Editing a nanobody against a SufBD core domain protein

The target was a SUF system FeS cluster assembly SufBD core domain-containing protein: MGDNGTGNKRLVISQQERMALTIVHGAGCTKEERLPADIEIREGGSLEIVIVSLSGGDSAADGGFSLATDIRLTGENASCRIYGAAICKGNDGTEMKINVRHLAENCTSTQSFRTIASGNAKCGFHGKITVAPGAQRTEAYQESHGILLSENARIETLPQLEIYADDVKCSHGATIGKLDENQIFYMRSRGISEKNARDILLRAFVSPIIGMIHEDTDKERIGLHVDNLLISI

The starting binder was a nanobody of 118 residues: QVQLVESGGGLVQAGGSLRLSCAASGSINAHILMGWYRQAPGKERELVAAILAGSSITYYADSVKGRFTISRDNAKNTVYLQMNSLKPEDTAVYYCAAIDLLSVTDYWGQGTQVTVSS

Predicted structure:
């Protein structure tokens, strides 16, 4: 396990401030960085978070990966975008709990997660969106998609919406399934082996999340670790 | 919507090298698989190498592993096939292909001849 020091548990995004964070756990992690447990986003502030949890690596060794954060949009026109990818195998355990609270008008949020689980891995995503009574014209979207590669792997997704305002656009959706056999058949008809077709589809499944990583050097490095992991899965 | 233009083919002595280029016009996104196929006289077209756009994932036919390298330049929308240690058996028309994994649609170039003399 990497750095276990006590970090800052609270982050404030000031008025009109824009911030992007990338949190990497497991393979590809070069610096342990914890997502603050409490995040406030003030008027016109914007936060984008990319979370990547990859099986393997020293920092992923003990106890699995657990993340919980409460994000409060306290000023008008604040925004928050959260993208996550998890690739788990063996006996990996992951749990991500994301609570986004819309407390002011005209705020937007997006939660988009993609999970691949193999072996006996158990991966959880628990997303919650709360829209306070006065938070009119809120737009909040939550999606969680999972691919199971083994009979013993488990993906648990528990999206929750608590909407107390009338003029809002909110939705959530979750899917958990296997690779699309029609797409595999198509690639095989083009001379791509079944093994390579599955690897390609898994990479294509997570690459939208990896593509959101802000720094190009981090994106390339993490992408290589994803590629290596998917070859052996 | 996607046009592919191959170049770099030609005549080369056994043991030599060639570099094929495939310039794409149109948008190449992360879910497109770019590949090289070849067809020798009297044989069916076969996959030689492929690379997934937006990643470093590559795939090679067993007959070319260790000798051929596929790569891409995103800024130029171009895919390359570096062919080293060429053998007469590598003689074929080489085709560039783009396979859209989401729409299940593929695009092909016109082909470029590679001839390896003994």
């Amino acid at each position: 396990m990497g750095d276990n020091g006590t970090g800052n548990k609270r982050l404030v995004i000031s008025q009109q401030e824009r911030m992007a964070l990338t949190i990497v756990h497991g393979a590809g992690c070069t610096k342990e960085e914890r997502l603050p447990a409490d995040i406030e986003i003030r008027e016109g502030g914007s936060l984008e978070i990319v979370i990547v949890s990859l099986s393997g690596g020293d920092s992923a060794a003990d106890g699995g990966f657990s993340l919980a954060t409460d994000i409060r949009l306290t000023g008008e026109n604040a925004s928050c975008r959260i993208y996550g990818a998890a690739i788990c195998k063996g006996n990996d355990g992951t749990e991500m709990k994301i609570n986004v609270r819309h407390l002011a008008e005209n705020c937007t949020s997006t939660q988009s997660f993609r999970t691949i689980a193999s072996g006996n891995a158990k991966c959880g995503f628990h997303g919650k969106i709360t829209v306070a009574p006065g938070a009119q014209r809120t737009e909040a979207y939550q999606e969680s998609h999972g691919i199971l590669l083994s009979e013993n792997a488990r993906i648990e997704t528990l999206p929750q919406l608590e909407i107390y305002a009338d003029d809002v656009k909110c939705s959530h959706g979750a899917t958990i399934g296997k690779l699309d056999e029609n797409q595999i058949f198509y690639m095989r008809s083009r001379g791509i082996s079944e093994k390579n077709a599955r690897d390609i589809l898994l990479r294509a499944f997570v690459s939208p999340i990896i593509g959101m990583i802000h720094e190009d050097t981090d994106k390339e490095r993490i992408g290589l670790h994803v590629d290596n992991l998917l070859i052996s899965i | 919507q996607v046009q592919l233009v191959e170049s770099g083919g030609g005549l080369v002595q056994a043991g030599g090298s060639l570099r094929l280029s495939c310039a794409a016009s149109g948008s190449i996104n992360a879910h497109i698989l770019m590949g090289w196929y070849r067809q020798a006289p009297g044989k069916e077209r076969e996959l030689v190498a492929a690379i997934l756009a937006g990643s470093s994932i590559t795939y090679y036919a067993d007959s070319v592993k260790g000798r051929f390298t596929i790569s891409r330049d995103n800024a130029k929308n171009t895919v390359y096939l570096q062919m080293n240690s060429l053998k007469p058996e590598d003689t074929a028309v080489y085709y560039c292909a783009a396979i859209d994994l989401l729409s299940v649609t593929d695009y092909w170039g016109q082909g470029t001849q590679v001839t390896v003399s003994s």

The site was a mostly helical surface running from target Asn182 to Ile231, with a loop at Gly191, Ile192 and Ser193. Numbering is sequential along each chain, not by an antibody scheme, so every residue numbered above 118 belongs to the target. All structures and binding changes were computed, not measured in the laboratory. Each mutant was made from, and compared with, the best design so far, called the incumbent.

1. D106N replaced Asp106 in the binder's CDR3, which formed a salt bridge with target Arg190 and a backbone hydrogen bond to Tyr186. The edit seemed unfavorable to predicted binding. The mutant could not be placed reliably on the target, leaving no contacts to explain the loss.

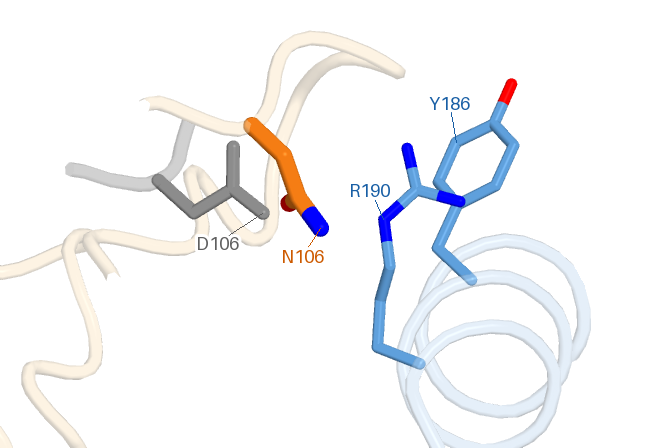
D106N is shown with the old side chain in gray, the new one in orange, and target Tyr186 and Arg190 in blue. The close-ups each come from a single predicted structure, whose polar contacts are dashed; the text follows the consensus of the predictions, so the two can differ.

2. L33K changed Leu33 in CDR1, which rested against target Ile200. This mutant was predicted to lose affinity and was dropped. Its position on the target was uncertain, but a charged lysine probably suited the nonpolar isoleucine poorly.

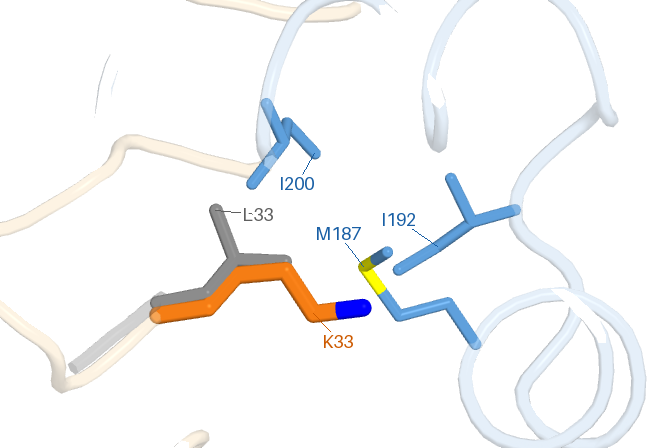
L33K is laid onto the earlier design's pose, beside target Met187, Ile192 and Ile200.

3. S55G+Y59R altered CDR2, where Ser55 grazed target Arg203 and Asp227, and Tyr59 lay against Asn196 and Ile200. Modelled binding was worse than that of the incumbent. No dependable complex emerged, and the effects of the two edits could not be separated.

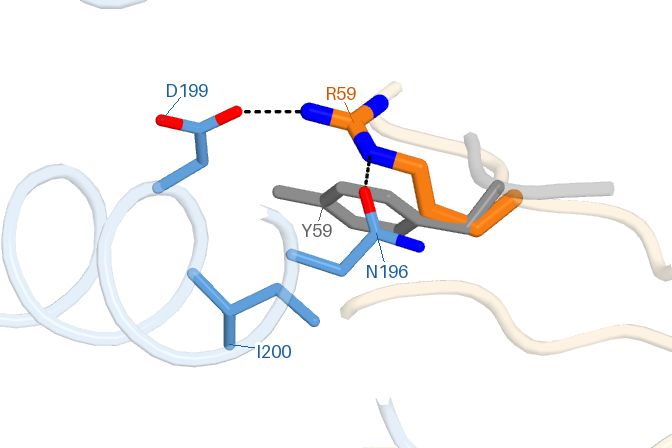
Y59R is shown with target Asn196, Asp199 and Ile200.

4. D106S returned to the binder aspartate that contacted target Tyr186 and Arg190. It was a predicted upgrade, and the mutant became the incumbent. Ser106 kept the backbone hydrogen bond to Tyr186 and added hydrogen bonds to both residues. The salt bridge was evidently dispensable, and a small hydroxyl may have fitted here better than either a carboxylate or an amide.

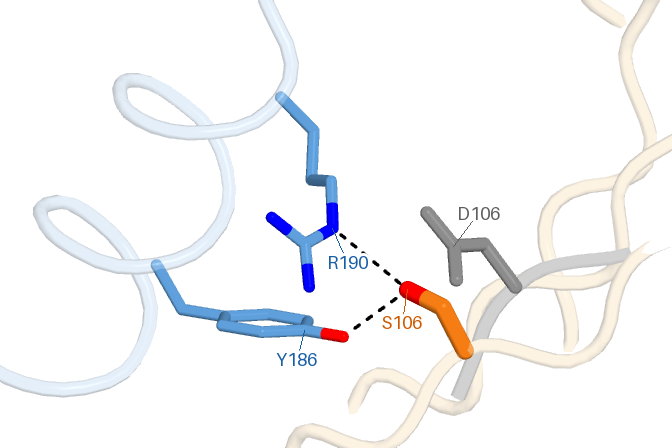
D106S is shown with target Tyr186 and Arg190.

5. Y59N replaced binder Tyr59, which lay against target Asn196 and Ile200 and now also hydrogen-bonded to Asp199. The edit appeared favorable to computed binding and was kept. Asn59 touched Ile192 and Asn196 and hydrogen-bonded to the latter. Elsewhere, binder Ala30 reached Ser207, Leu47 reached Gly191, and the Gly54 backbone bonded to Arg203, although Leu101 left Ile200. The shorter side chain probably let the binder settle closer to the target loop.

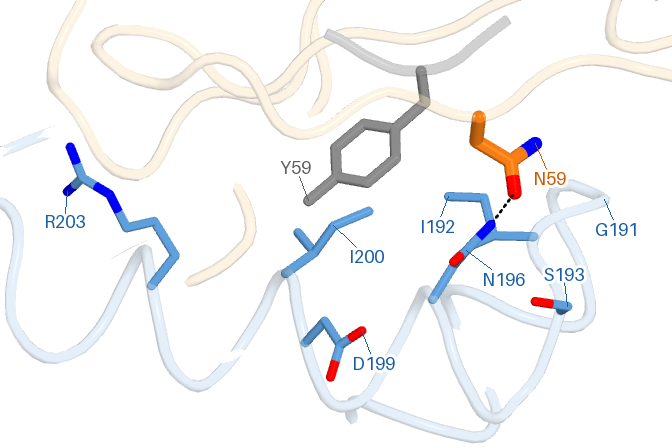
Y59N is shown with the target loop from Gly191 to Ser193, along with Asn196, Asp199, Ile200 and Arg203.

6. N59R exchanged that new asparagine, in contact with target Ile192 and Asn196, for arginine. The mutant lost a great deal of predicted affinity. It had no reliable pose, so crowding of the loop by a long, charged side chain was only a possible cause.

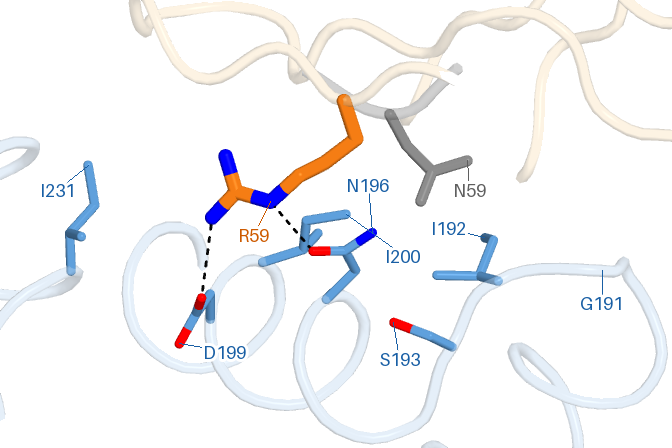
N59R is shown among target residues including Ile192, Ser193, Asn196 and Asp199.

7. S55T+S106K changed two binder serines. In the incumbent, Ser55 sat against target Arg203 and hydrogen-bonded to Asp227, while Ser106 hydrogen-bonded to Tyr186. Binding was expected to be far worse than that of the incumbent, and the complex was poorly defined. Threonine's extra methyl may have been hard to accommodate, or lysine may have been repelled by Arg190, but neither edit was tested alone.

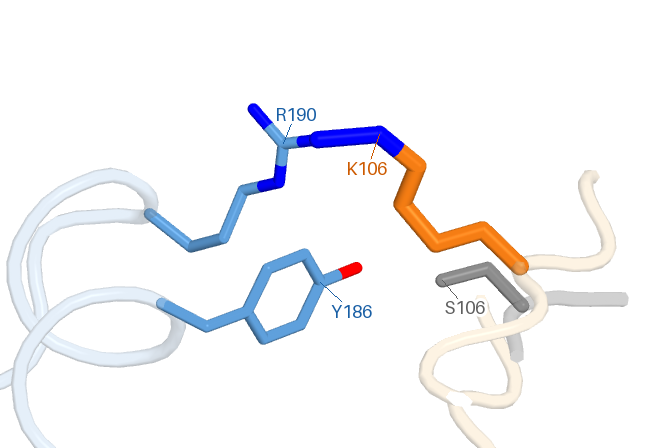
S106K is shown with target Tyr186 and Arg190.

8. S55E put glutamate in place of the binder serine beside target Arg203 and Asp227. It amounted to a large downgrade in predicted binding. No trustworthy pose was found, though a longer, acidic side chain would plausibly forfeit the hydroxyl's hydrogen bond and repel Asp227.

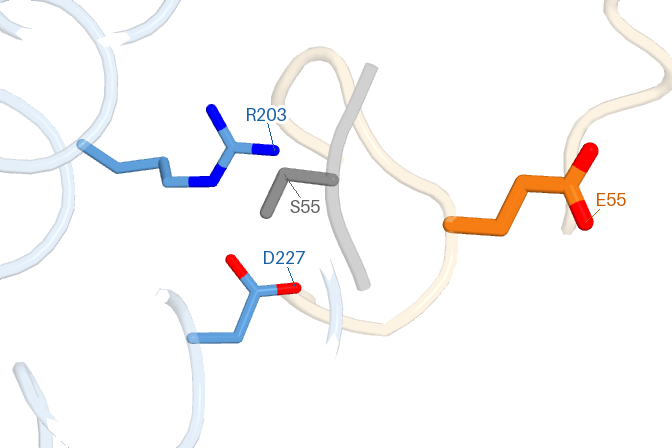
S55E is laid onto the earlier design's pose, beside target Arg203 and Asp227.

9. S55R placed a positive charge at the same serine, again next to target Arg203 and Asp227. The edit seemed strongly unfavorable to modelled binding, and this mutant also lacked a convincing pose. Since both charges fared badly, added size or loss of the hydroxyl was a likelier cause than charge alone.

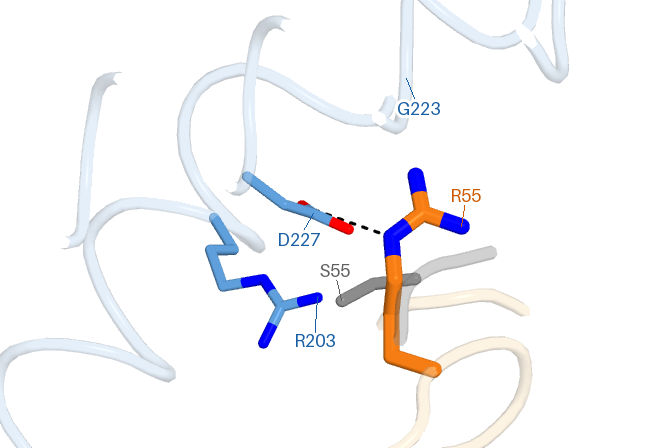
S55R is shown with target Arg203, Gly223 and Asp227.

10. I57L changed Ile57 in CDR2, which leaned on target Arg203 and Asp227. The mutant gained greatly in predicted affinity and became the incumbent. Leu57 retained both contacts and also reached Asp199, Ile200 and Ile231. Leucine has the same size as isoleucine but branches farther from the backbone, which probably let it fill the space between the target helices and meet their nonpolar side chains.

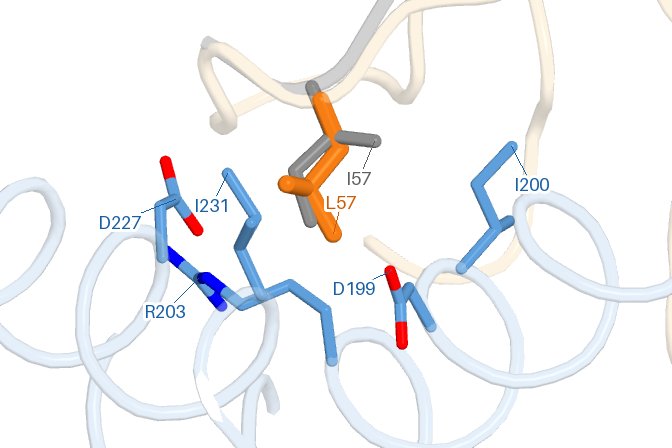
I57L is shown with target Asp199, Ile200, Arg203, Asp227 and Ile231.

11. I99V shortened Ile99 in CDR3, which touched target Tyr186 and Arg190. Computed binding was worse than that of the incumbent. Val99 reached only Tyr186, and binder Leu101 lost contact with Leu201. Isoleucine's extra carbon apparently helped it span the tyrosine and the arginine.

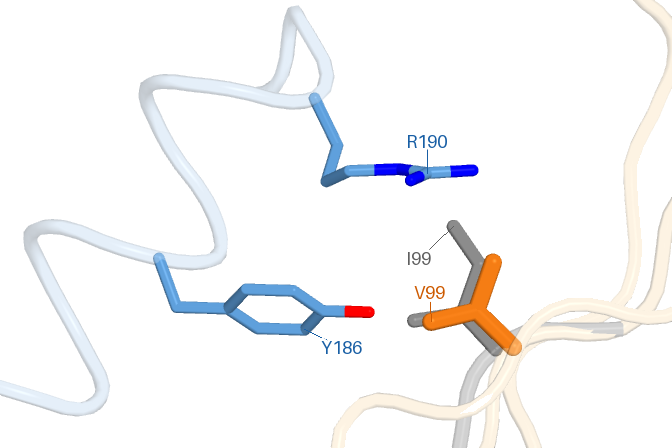
I99V is shown with target Tyr186 and Arg190.

12. S106Y enlarged the binder serine that hydrogen-bonded to target Tyr186. It was a predicted downgrade. Tyr106 lay against Tyr186 and Arg190 and hydrogen-bonded to the arginine, but binder Ile99 lost both of those partners, and Leu33 lost Ile192. The ring seemed to make its contacts at the expense of existing packing.

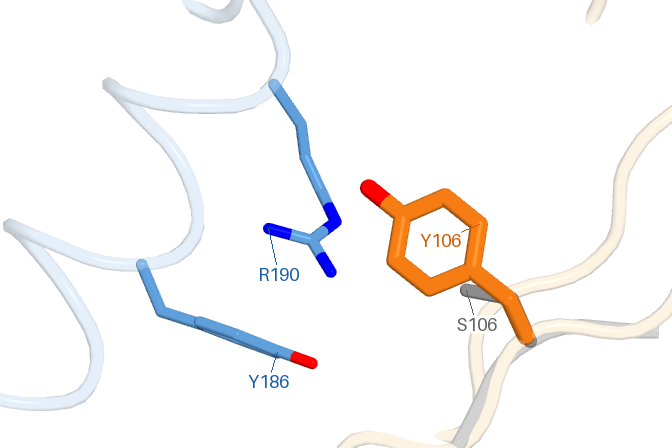
S106Y is shown with target Tyr186 and Arg190.

13. N59Y restored the original tyrosine in place of binder Asn59, which by now touched target Ile192 and hydrogen-bonded to Asn196 and the Ser193 backbone. Predicted affinity fell sharply. Tyr59 rested on Asn196 and Ile200 without those bonds. Binder Tyr37 gained contact with Arg190 and Ser106 a backbone bond to Tyr186, but Leu33 and Leu47 both came away from the target loop. This supported the inference that bulk at position 59 held the binder off that loop.

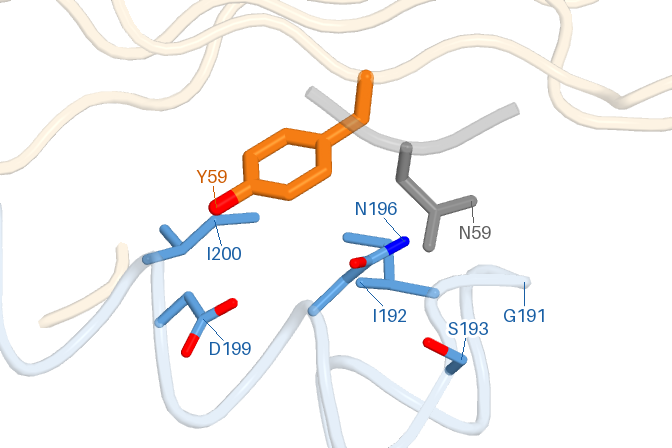
N59Y is shown with the target loop from Gly191 to Ser193, along with Asn196, Asp199 and Ile200.

14. V104L+T105V changed neighbors in CDR3, where Val104 packed against target Tyr186 and Thr105 only brushed it. The pair appeared favorable to predicted binding and was carried forward. Leu104 contacted both Gln183 and Tyr186 and made a backbone hydrogen bond to the tyrosine, while binder Tyr37 gained contact with Arg190. Val105 remained peripheral. Leucine's longer reach may have helped, but neither edit could be credited separately.

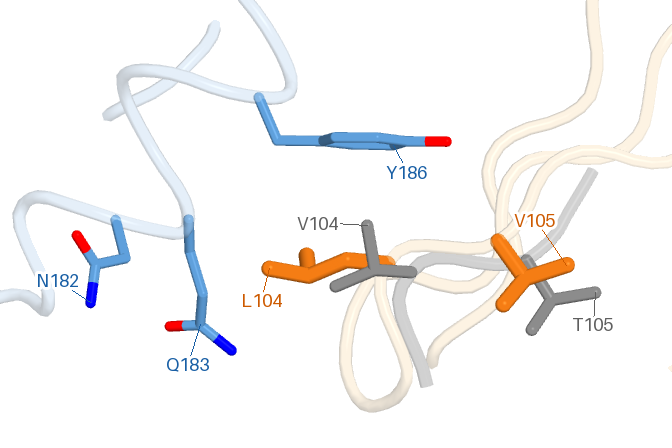
V104L+T105V is shown with target Asn182, Gln183 and Tyr186.

15. L33I swapped binder Leu33, then against target Ile192 and Ile200, for its isomer. Modelled binding was about equal to that of the incumbent, which was retained. Ile33 kept both contacts and added Met187, while binder Ser55 lost its hydrogen bond to Asp227. The gain and loss may have offset each other.

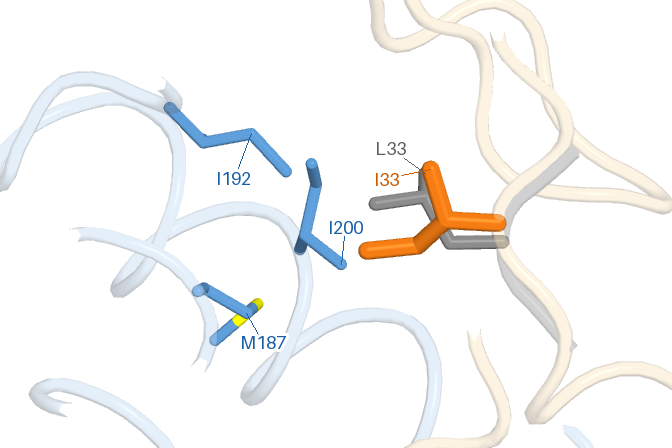
L33I is shown with target Met187, Ile192 and Ile200.

16. A30L+S55M enlarged binder Ala30, which skimmed target Ala204 and Ser207, and Ser55, which touched Arg203 and hydrogen-bonded to Asp227. The pair was a large downgrade in predicted binding. Leu30 reached Pro208, and Met55 lay against Arg203 and Ser207 without bonding to Asp227. Backbone hydrogen bonds from binder Gly54 to Arg203 and Ser56 to Asp227 also vanished, as did the contact of Leu33 with Ile192. Disruption of CDR2 by a larger residue would fit the other results at position 55, although A30L could have contributed.

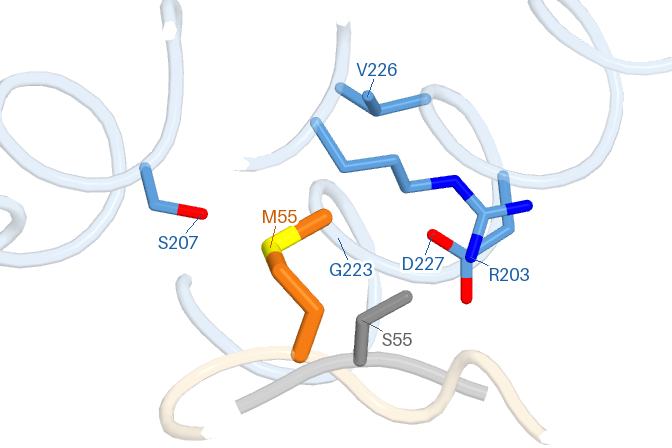
S55M is shown with target Arg203, Ser207, Gly223, Val226 and Asp227.

The best design carried I57L+Y59N+V104L+T105V+D106S. It had a confidently modelled interface and was predicted to bind far better than the starting nanobody.

Its sequence was: QVQLVESGGGLVQAGGSLRLSCAASGSINAHILMGWYRQAPGKERELVAAILAGSSLTNYADSVKGRFTISRDNAKNTVYLQMNSLKPEDTAVYYCAAIDLLSLVSYWGQGTQVTVSS

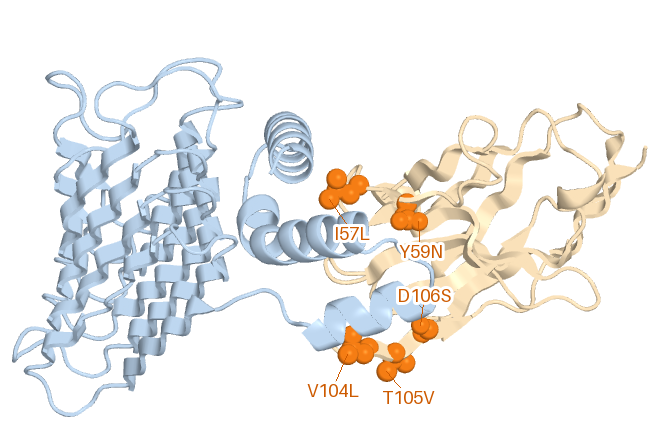
The final complex is shown with the target in pale blue, the binder in pale orange, and side chains that differ from the start as orange spheres.

The predictions favored a closely fitted CDR2. Leucine at binder position 57 reached toward target Ile200 and Ile231, while a compact, polar asparagine at 59 hydrogen-bonded to Ser193 and Asn196. A small serine at 55, flanked by Gly54 and Ser56, engaged target Arg203 and Asp227, with binder Leu52 packing nearby. Position 33 accepted either leucine or isoleucine against target Ile192 and Ile200, and framework Tyr37 and Leu47, which were never edited, covered target Arg190 through Ile192.

In CDR3, the predictions favored isoleucine at 99 and serine at 106 around target Tyr186 and Arg190. Binder Leu104, tested only together with Val105, joined the unedited Leu101 along the same target helix. The changes to avoid, by prediction, were long side chains at 55, tyrosine or arginine at 59, lysine at 33, shortening to valine at 99, and the larger residues tried in place of serine at 106. New contacts tended to improve predicted binding when they left the surrounding packing and hydrogen bonds largely intact.